# A nanobody against an EfeO-type cupredoxin-like domain

The target is a bacterial protein containing an EfeO-type cupredoxin-like domain.

Target sequence: MGKNGFIGMALLCLAFAFNAHGEEKAFRAVPDNDGVQQVDVVGGSYFFTPKHIVVKANLPVELKVRKEPGAVPHTIVLRAPDAGIDFAVELDKEPKTVKFTPTKVGRYQFFCDKKLPFLESHREKGMFGILEVVAQ

Starting nanobody: QVQLQESGGGLVQAGGSLRLSCAASGSTFRIYASGWYRQAPGKEREFVAGIFSEDLILYADSVKGRFTISRDNDTVYLQMNSLKPEDTAVYYCAAHIEDLDTGSKPENYWGQGTQVTVSS

Co-folded model of the target and the binder:
Amino acid sequence: MGKNGFIGMALLCLAFAFNAHGEEKAFRAVPDNDGVQQVDVVGGSYFFTPKHIVVKANLPVELKVRKEPGAVPHTIVLRAPDAGIDFAVELDKEPKTVKFTPTKVGRYQFFCDKKLPFLESHREKGMFGILEVVAQ
Amino acid sequence: QVQLQESGGGLVQAGGSLRLSCAASGSTFRIYASGWYRQAPGKEREFVAGIFSEDLILYADSVKGRFTISRDNDTVYLQMNSLKPEDTAVYYCAAHIEDLDTGSKPENYWGQGTQVTVSS
Repeated sequence: MGKNGFIGMALLCLAFAFNAHGEEKAFRAVPDNDGVQQVDVVGGSYFFTPKHIVVKANLPVELKVRKEPGAVPHTIVLRAPDAGIDFAVELDKEPKTVKFTPTKVGRYQFFCDKKLPFLESHREKGMFGILEVVAQ
Repeated sequence: QVQLQESGGGLVQAGGSLRLSCAASGSTFRIYASGWYRQAPGKEREFVAGIFSEDLILYADSVKGRFTISRDNDTVYLQMNSLKPEDTAVYYCAAHIEDLDTGSKPENYWGQGTQVTVSS
């Protein structure tokens, strides 16, 4: 009987936490009326949510990126200029918009490029995700 | 060349306290970051605490509220309170140091380690 009691209290307090640390399923962006594929992205120590993003090629993408509160600095970086995806943005609590139009089907890793001295880089700690570009 | 030397380790009963020190010497230098790692037998070295700037001090979750890192000039300290047997390990000082005598870019330096043993 104790298993249901723990669910009630933990789930109420951890709704945001489960979404931040729970199952890693793909977020499939849906183009809006103007063809824009909007995705909200949150970075923290040491994660991105969502960790897997699916967008359609040759339609514009807008990532609204922010970080969880705290003093640890974070970035979001993806270098694939041949695919029309080339950005490096420092994250803040306030959202920033990253705009691009991917031109090549494929899977591209985005990551945080921060590293504090004598610690593993944030990327080595697992702060990365996949931007998957699919055909329309 | 710069060297780091830890001191203050020893044997202590559970619930007790120890204060570790780590002094840098050997060259003209500038310290940008300081910290502590530990390694228990058969385990990987793990981060304990670090000072990365005036505004950025980090602790491993396992030591928050019990350990306090501080720095006074060229010496970094680790005040360890409410010690538990699982804190038993060799503790290593780490620092990110520019050796001004060589003109090299800042690099990571490590001490030789000091044993902390917490008995039940």

The nanobody sits mainly on a hydrophobic target loop, Leu116 to Leu119. Its Phe52 lies along this stretch, its Tyr37 hydrogen-bonds to the backbone of target Phe118, and its Leu56 reaches a second loop at target Ala71 and Val72.

Numbering is sequential along each chain rather than by an antibody scheme. All structures and outcomes here are computed, with no affinity measured.

## The hydrophobic loop and CDR2

Problem: Nanobody Phe52 covers target Leu116 to Leu119, Asp55 and Leu58 graze the target, and Asn108 touches its Phe118. What do F52V, D55R, L58Y and N108D do together?

Solution: The variant scores far below the start, with no reliable pose. Valine may cover too little of the loop, though the other substitutions could contribute.

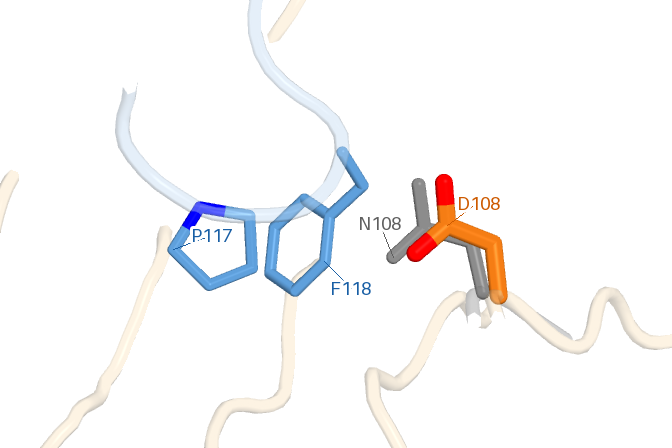
N108D is overlaid on the earlier pose by target Pro117 and Phe118, with the old side chain gray, the new orange and the target blue. Only one of the repeated predictions is pictured each time, with dashes for its possible hydrogen bonds; the text follows the consensus of the predictions, so the two can differ.

Problem: Nanobody Ser34 and Asn108 meet target Phe118, the former only lightly, and His96 touches target Pro117. How do S34A, F52T, H96G and N108Q fare?

Solution: Predicted binding is greatly reduced, and placement is uncertain. Losing the rings at 52 and 96 plausibly leaves too little contact surface.

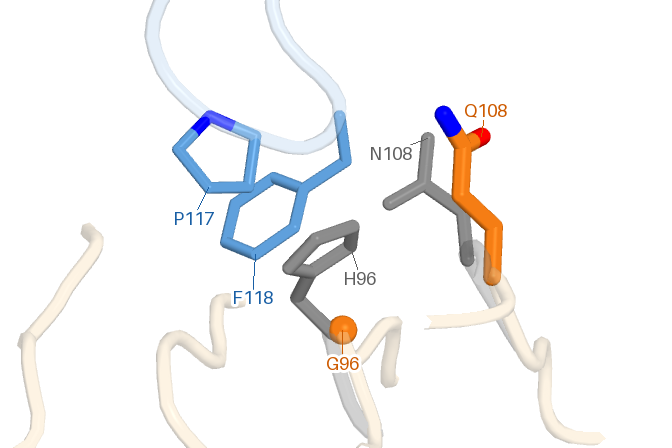
N108Q and H96G are overlaid on the earlier pose by target Pro117 and Phe118.

Problem: Nanobody Ala94 rests against target Phe118, which Gly35 and Ala95 only brush. What follows from G35A, F52H, A94G and A95E?

Solution: The set is predicted to be very harmful and yields no dependable pose. Polar histidine and charged glutamate may suit these greasy surroundings poorly.

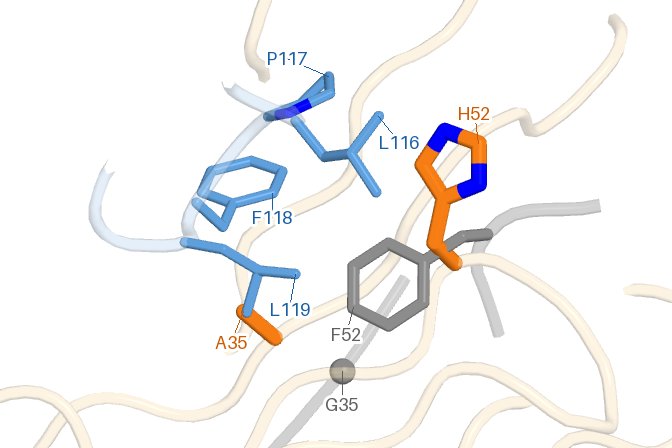
F52H and G35A appear with target Leu116 to Leu119.

Problem: Nanobody Phe52 lines the hydrophobic loop, and Leu56 touches target Ala71, Val72 and Leu116. What about F52W with L56E?

Solution: This variant is predicted to bind much worse, without a trustworthy pose. In this arrangement, tryptophan may not fit, or glutamate may face too many nonpolar neighbors.

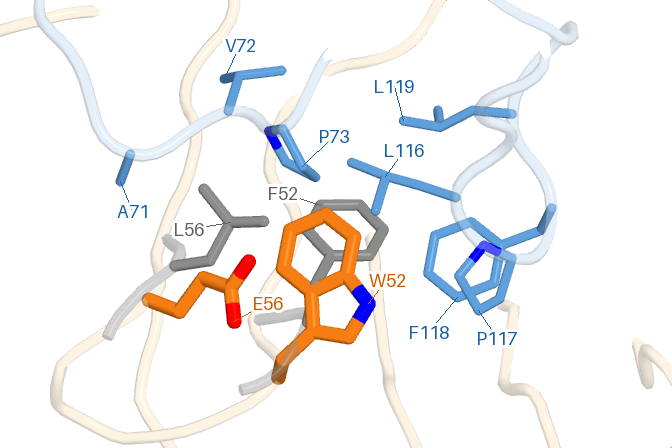
F52W and L56E are overlaid on the earlier pose by target Ala71 to Pro73 and Leu116 to Leu119.

Problem: Nanobody Ala33 touches target Pro117 and Phe118, Asn108 touches Phe118, and Ile57 has no lasting contact. What do A33S, I57F and N108D bring?

Solution: Predicted binding is improved, making this the running best. The pose shifts. Ser33 hydrogen-bonds to the backbone of target Lys115, while Asp108 forms a salt bridge with that lysine and a hydrogen bond to the Phe118 backbone. Nanobody Tyr37 moves its bond to the Pro117 backbone, and Phe57 makes no lasting contact. The new polar links probably anchor the loop, though no substitution is tested alone.

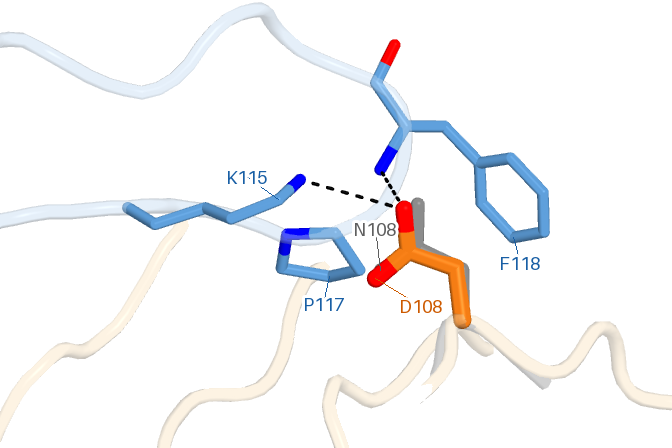
N108D appears with target Lys115, Pro117 and Phe118, the old binder overlaid on the new pose.

Problem: Nanobody Phe52 now touches target Pro73 and Lys114 to Leu116, while Leu56 touches Pro73. How do F52W and L56E fare here?

Solution: The variant scores far above the running best and replaces it. Trp52 reaches target Val72 and hydrogen-bonds to the Lys115 backbone, which phenylalanine's ring cannot do. Nanobody Phe57 gains a backbone-to-backbone bond with target Ala71. Glu56 still touches Pro73 but lies near the like charge of target Glu90, so tryptophan seems the likelier contributor. The same pair has opposite outcomes in two backgrounds, probably because the shifted pose gives it different neighbors.

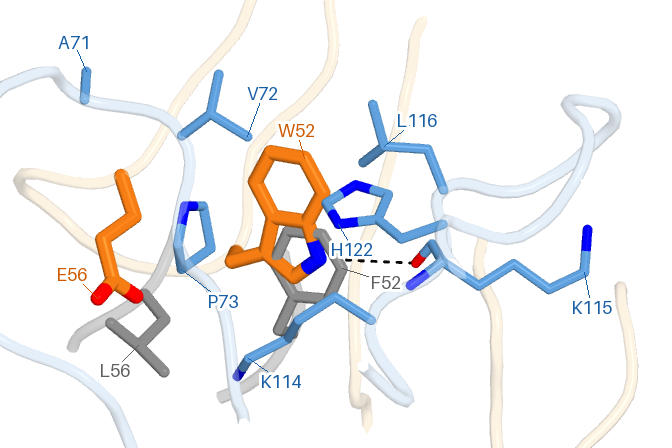
F52W and L56E appear with target Ala71 to Pro73, Lys114 to Leu116, and His122.

## CDR3 and CDR1 along the loop

Problem: Nanobody Leu58 touches target Leu116, and Asp108 touches Pro117 and bonds to the Phe118 backbone. What comes of L58R and D108E?

Solution: Predicted binding drops steeply, and no clear pose emerges. Arginine brings charge to a hydrophobic contact, and glutamate may be too long for aspartate's hydrogen bond.

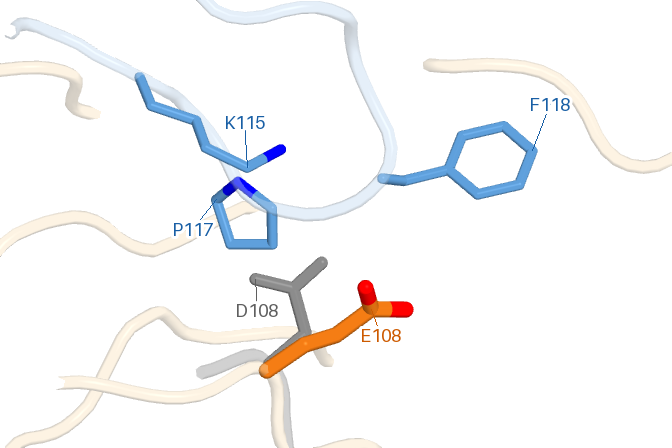
D108E is overlaid on the earlier pose by target Lys115, Pro117 and Phe118.

Problem: Nanobody Ser34 skims target Leu116 and Pro117, while Tyr32, Ile97 and Glu98 have no persistent contact. Do Y32L, S34L, I97V and E98V matter?

Solution: They are predicted to be helpful and carry forward as the running best. Their own contacts are unchanged and do not explain the gain. Elsewhere, nanobody Ala94 and Asp108 gain contact with target Phe118, and His96 with Pro117, while Tyr37 loses packing against both. The effect may be indirect, through loop shape.

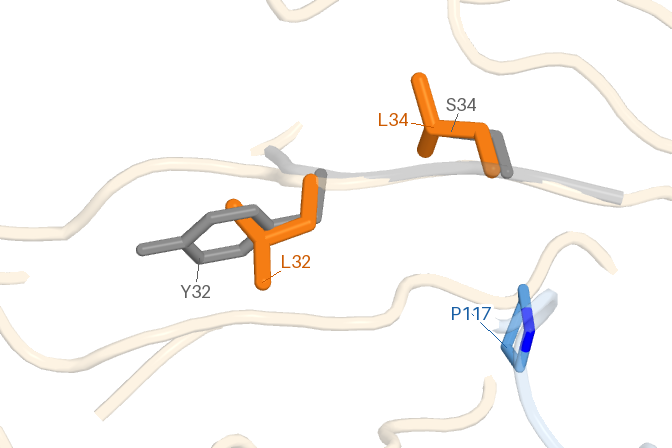
S34L and Y32L appear with target Pro117.

Problem: Nanobody Ser33 bonds to the backbone of target Lys115, His96 touches that lysine, and Asp108 pairs with its charge. Leu34 skims the loop. What do S33L, L34M, H96W and D108Y do?

Solution: The variant scores far below the running best and lacks a convincing pose. Bulkier residues give up Ser33's hydrogen bond and the salt bridge, and may crowd the loop.

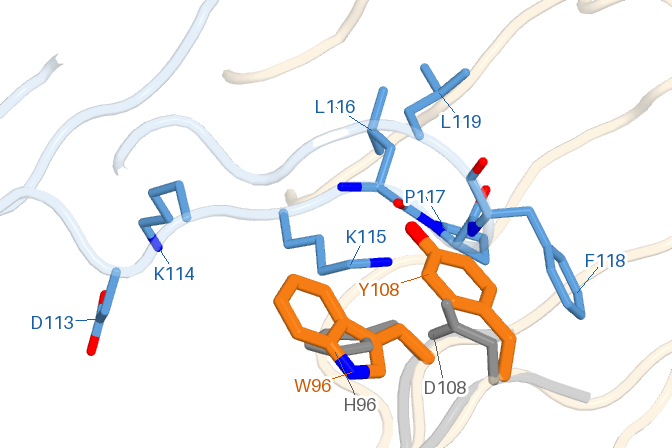
D108Y and H96W are overlaid on the earlier pose by target Asp113 to Leu119.

## Around target Lys115 and Ala71

Problem: Nanobody Ser33 and Leu58 touch target Leu116, Glu56 touches Pro73 near Glu90, and Phe57 lies against Ala71. How do S33D, E56L, F57I and L58F fare?

Solution: They are predicted to be very harmful, leaving the pose unresolved. Any relief of repulsion from target Glu90 appears outweighed, perhaps because aspartate's side chain normally cannot donate a hydrogen bond as serine's does.

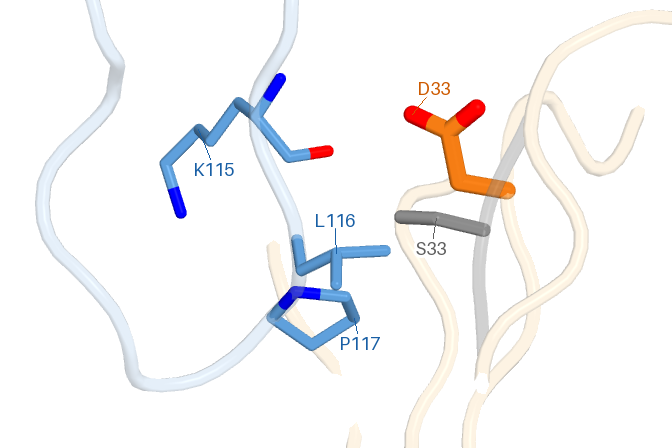
S33D appears with target Lys115, Leu116 and Pro117.

Problem: Nanobody Ser33 bonds to the target's Lys115 backbone, His96 touches Lys115 and Pro117, and Tyr109 grazes Phe118. What of S33N, H96T and Y109L?

Solution: Predicted binding is sharply reduced. Asn33 keeps serine's contacts and Leu109 still grazes Phe118, but Thr96 only brushes the loop. Lost histidine packing is the most visible explanation.

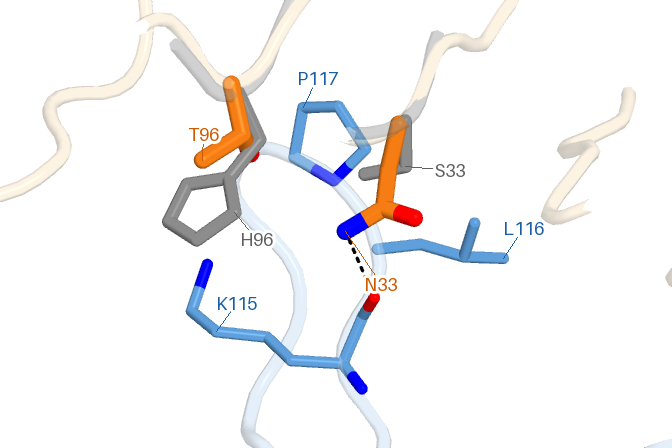
S33N and H96T appear with target Lys115 to Pro117, the old binder overlaid on the new pose.

Problem: Nanobody Leu34 and Gly50 both lightly touch target Leu116. What happens with L34Q and G50N?

Solution: The variant is predicted to bind far worse. Gln34 has no lasting contact. Asn50 presses against Leu116, while nanobody Ser33 loses that contact and Trp52 loses target Val72 and Lys114. A side chain at 50 may wedge the partners apart.

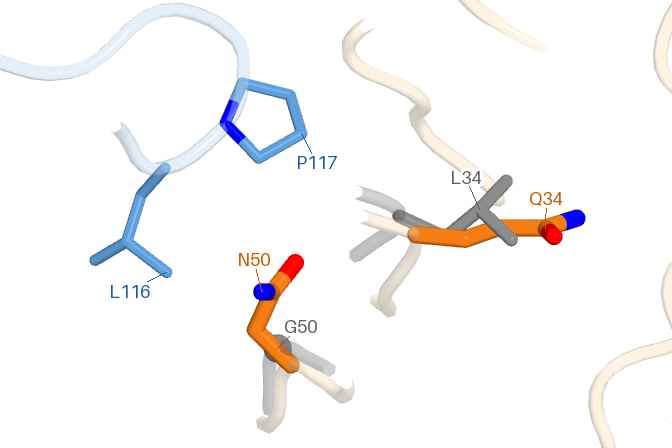
G50N and L34Q appear with target Leu116 and Pro117.

Problem: Nanobody Ser33 holds the backbone of target Lys115, and Phe57 that of Ala71. What do S33D and F57I do by themselves?

Solution: They score far below the running best, with no credible pose. The starting design has a pose with Ile57, so suspicion leans toward a charge at 33, beside target Leu116.

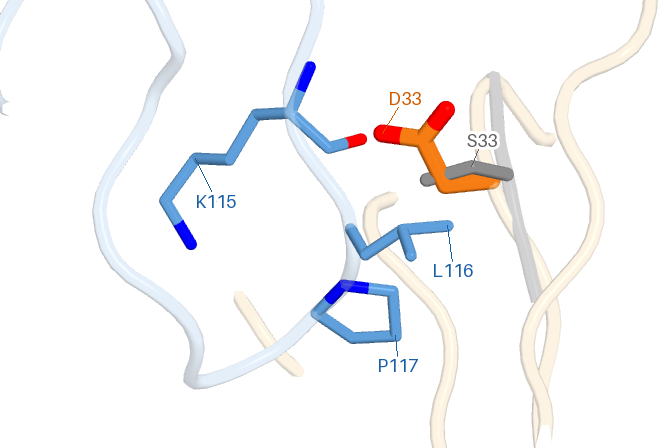
S33D is overlaid on the earlier pose by target Lys115 to Pro117.

Problem: Nanobody Gly50 skims target Leu116, Phe57 meets Ala71, and Asp108 pairs with Lys115. How do G50K, F57R and D108Q fare?

Solution: Predicted binding falls greatly, and placement is unreliable. Glutamine cannot form the salt bridge, and added positive charge may be unwelcome near the target's lysines.

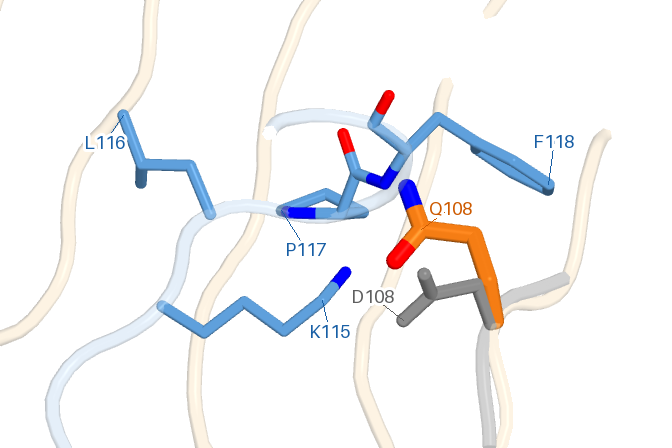
D108Q is overlaid on the earlier pose by target Lys115 to Phe118.

Problem: Nanobody Ser33 and Trp52 both bond to the target's Lys115 backbone, Phe57 bonds to Ala71, and Leu34 skims the loop. What follows from S33A, L34T, W52F and F57I?

Solution: The set is predicted to be strongly harmful. All these hydrogen bonds disappear, and Phe52 misses target Val72 and His122, which tryptophan reaches. Thr34 still skims the loop. The lost bonds probably account for much of the drop.

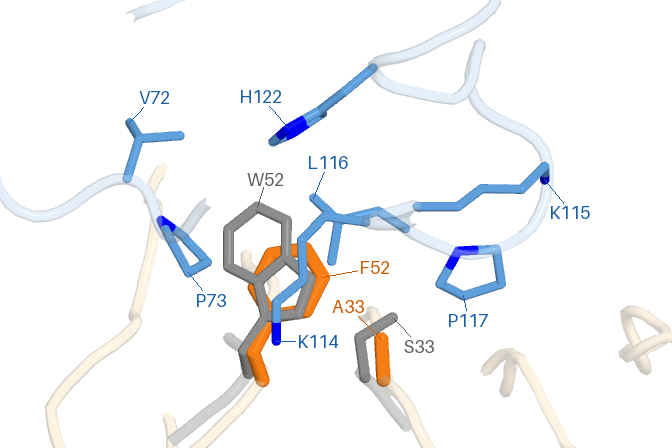
W52F and S33A appear with target Val72, Pro73, Lys114 to Pro117, and His122.

Problem: Nanobody Ser33 and Leu58 touch target Leu116, Gly50 grazes it, and Tyr109 grazes Phe118. What do S33H, G50S, L58Y and Y109Q yield?

Solution: The variant is predicted to bind much worse, with no settled pose. Larger side chains converging on Leu116 may overcrowd it.

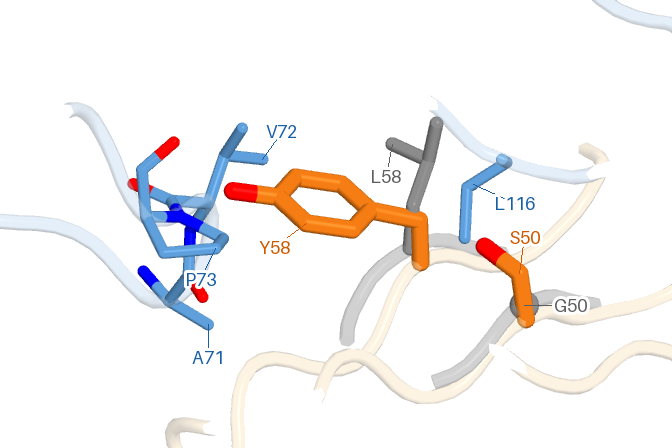
L58Y and G50S are overlaid on the earlier pose by target Ala71 to Pro73 and Leu116.

## What the target asks of a binder

The best design overall carries Y32L, A33S, S34L, F52W, L56E, I57F, I97V, E98V and N108D. It scores far above the start, and its interface is confidently predicted.

Final sequence: QVQLQESGGGLVQAGGSLRLSCAASGSTFRILSLGWYRQAPGKEREFVAGIWSEDEFLYADSVKGRFTISRDNDTVYLQMNSLKPEDTAVYYCAAHVVDLDTGSKPEDYWGQGTQVTVSS

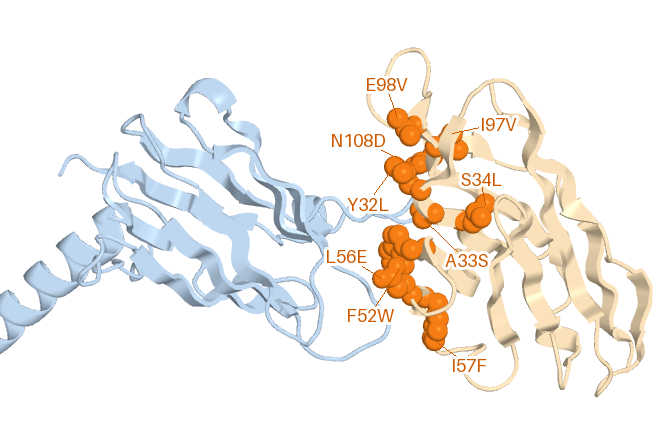
The final complex has the target pale blue, the binder pale orange and side chains that differ from the start as orange spheres.

The predictions favor holding target Lys115 to Phe118 with both polar links and nonpolar packing. On the nanobody, they favor a small hydrogen-bond donor at 33, a short acid at 108 and, in the pose that accompanies those, tryptophan at 52 to span both target loops. Tyr37 and Phe57 add bonds to the target's backbone, while Phe47, Leu58, Ala94, His96 and Trp110 cover its hydrophobic loop.

The predictions disfavor charge or bulk at 33, any side chain at 50, and replacing Leu58, His96 or Asp108. Because substitutions always come in groups, each preference remains an inference.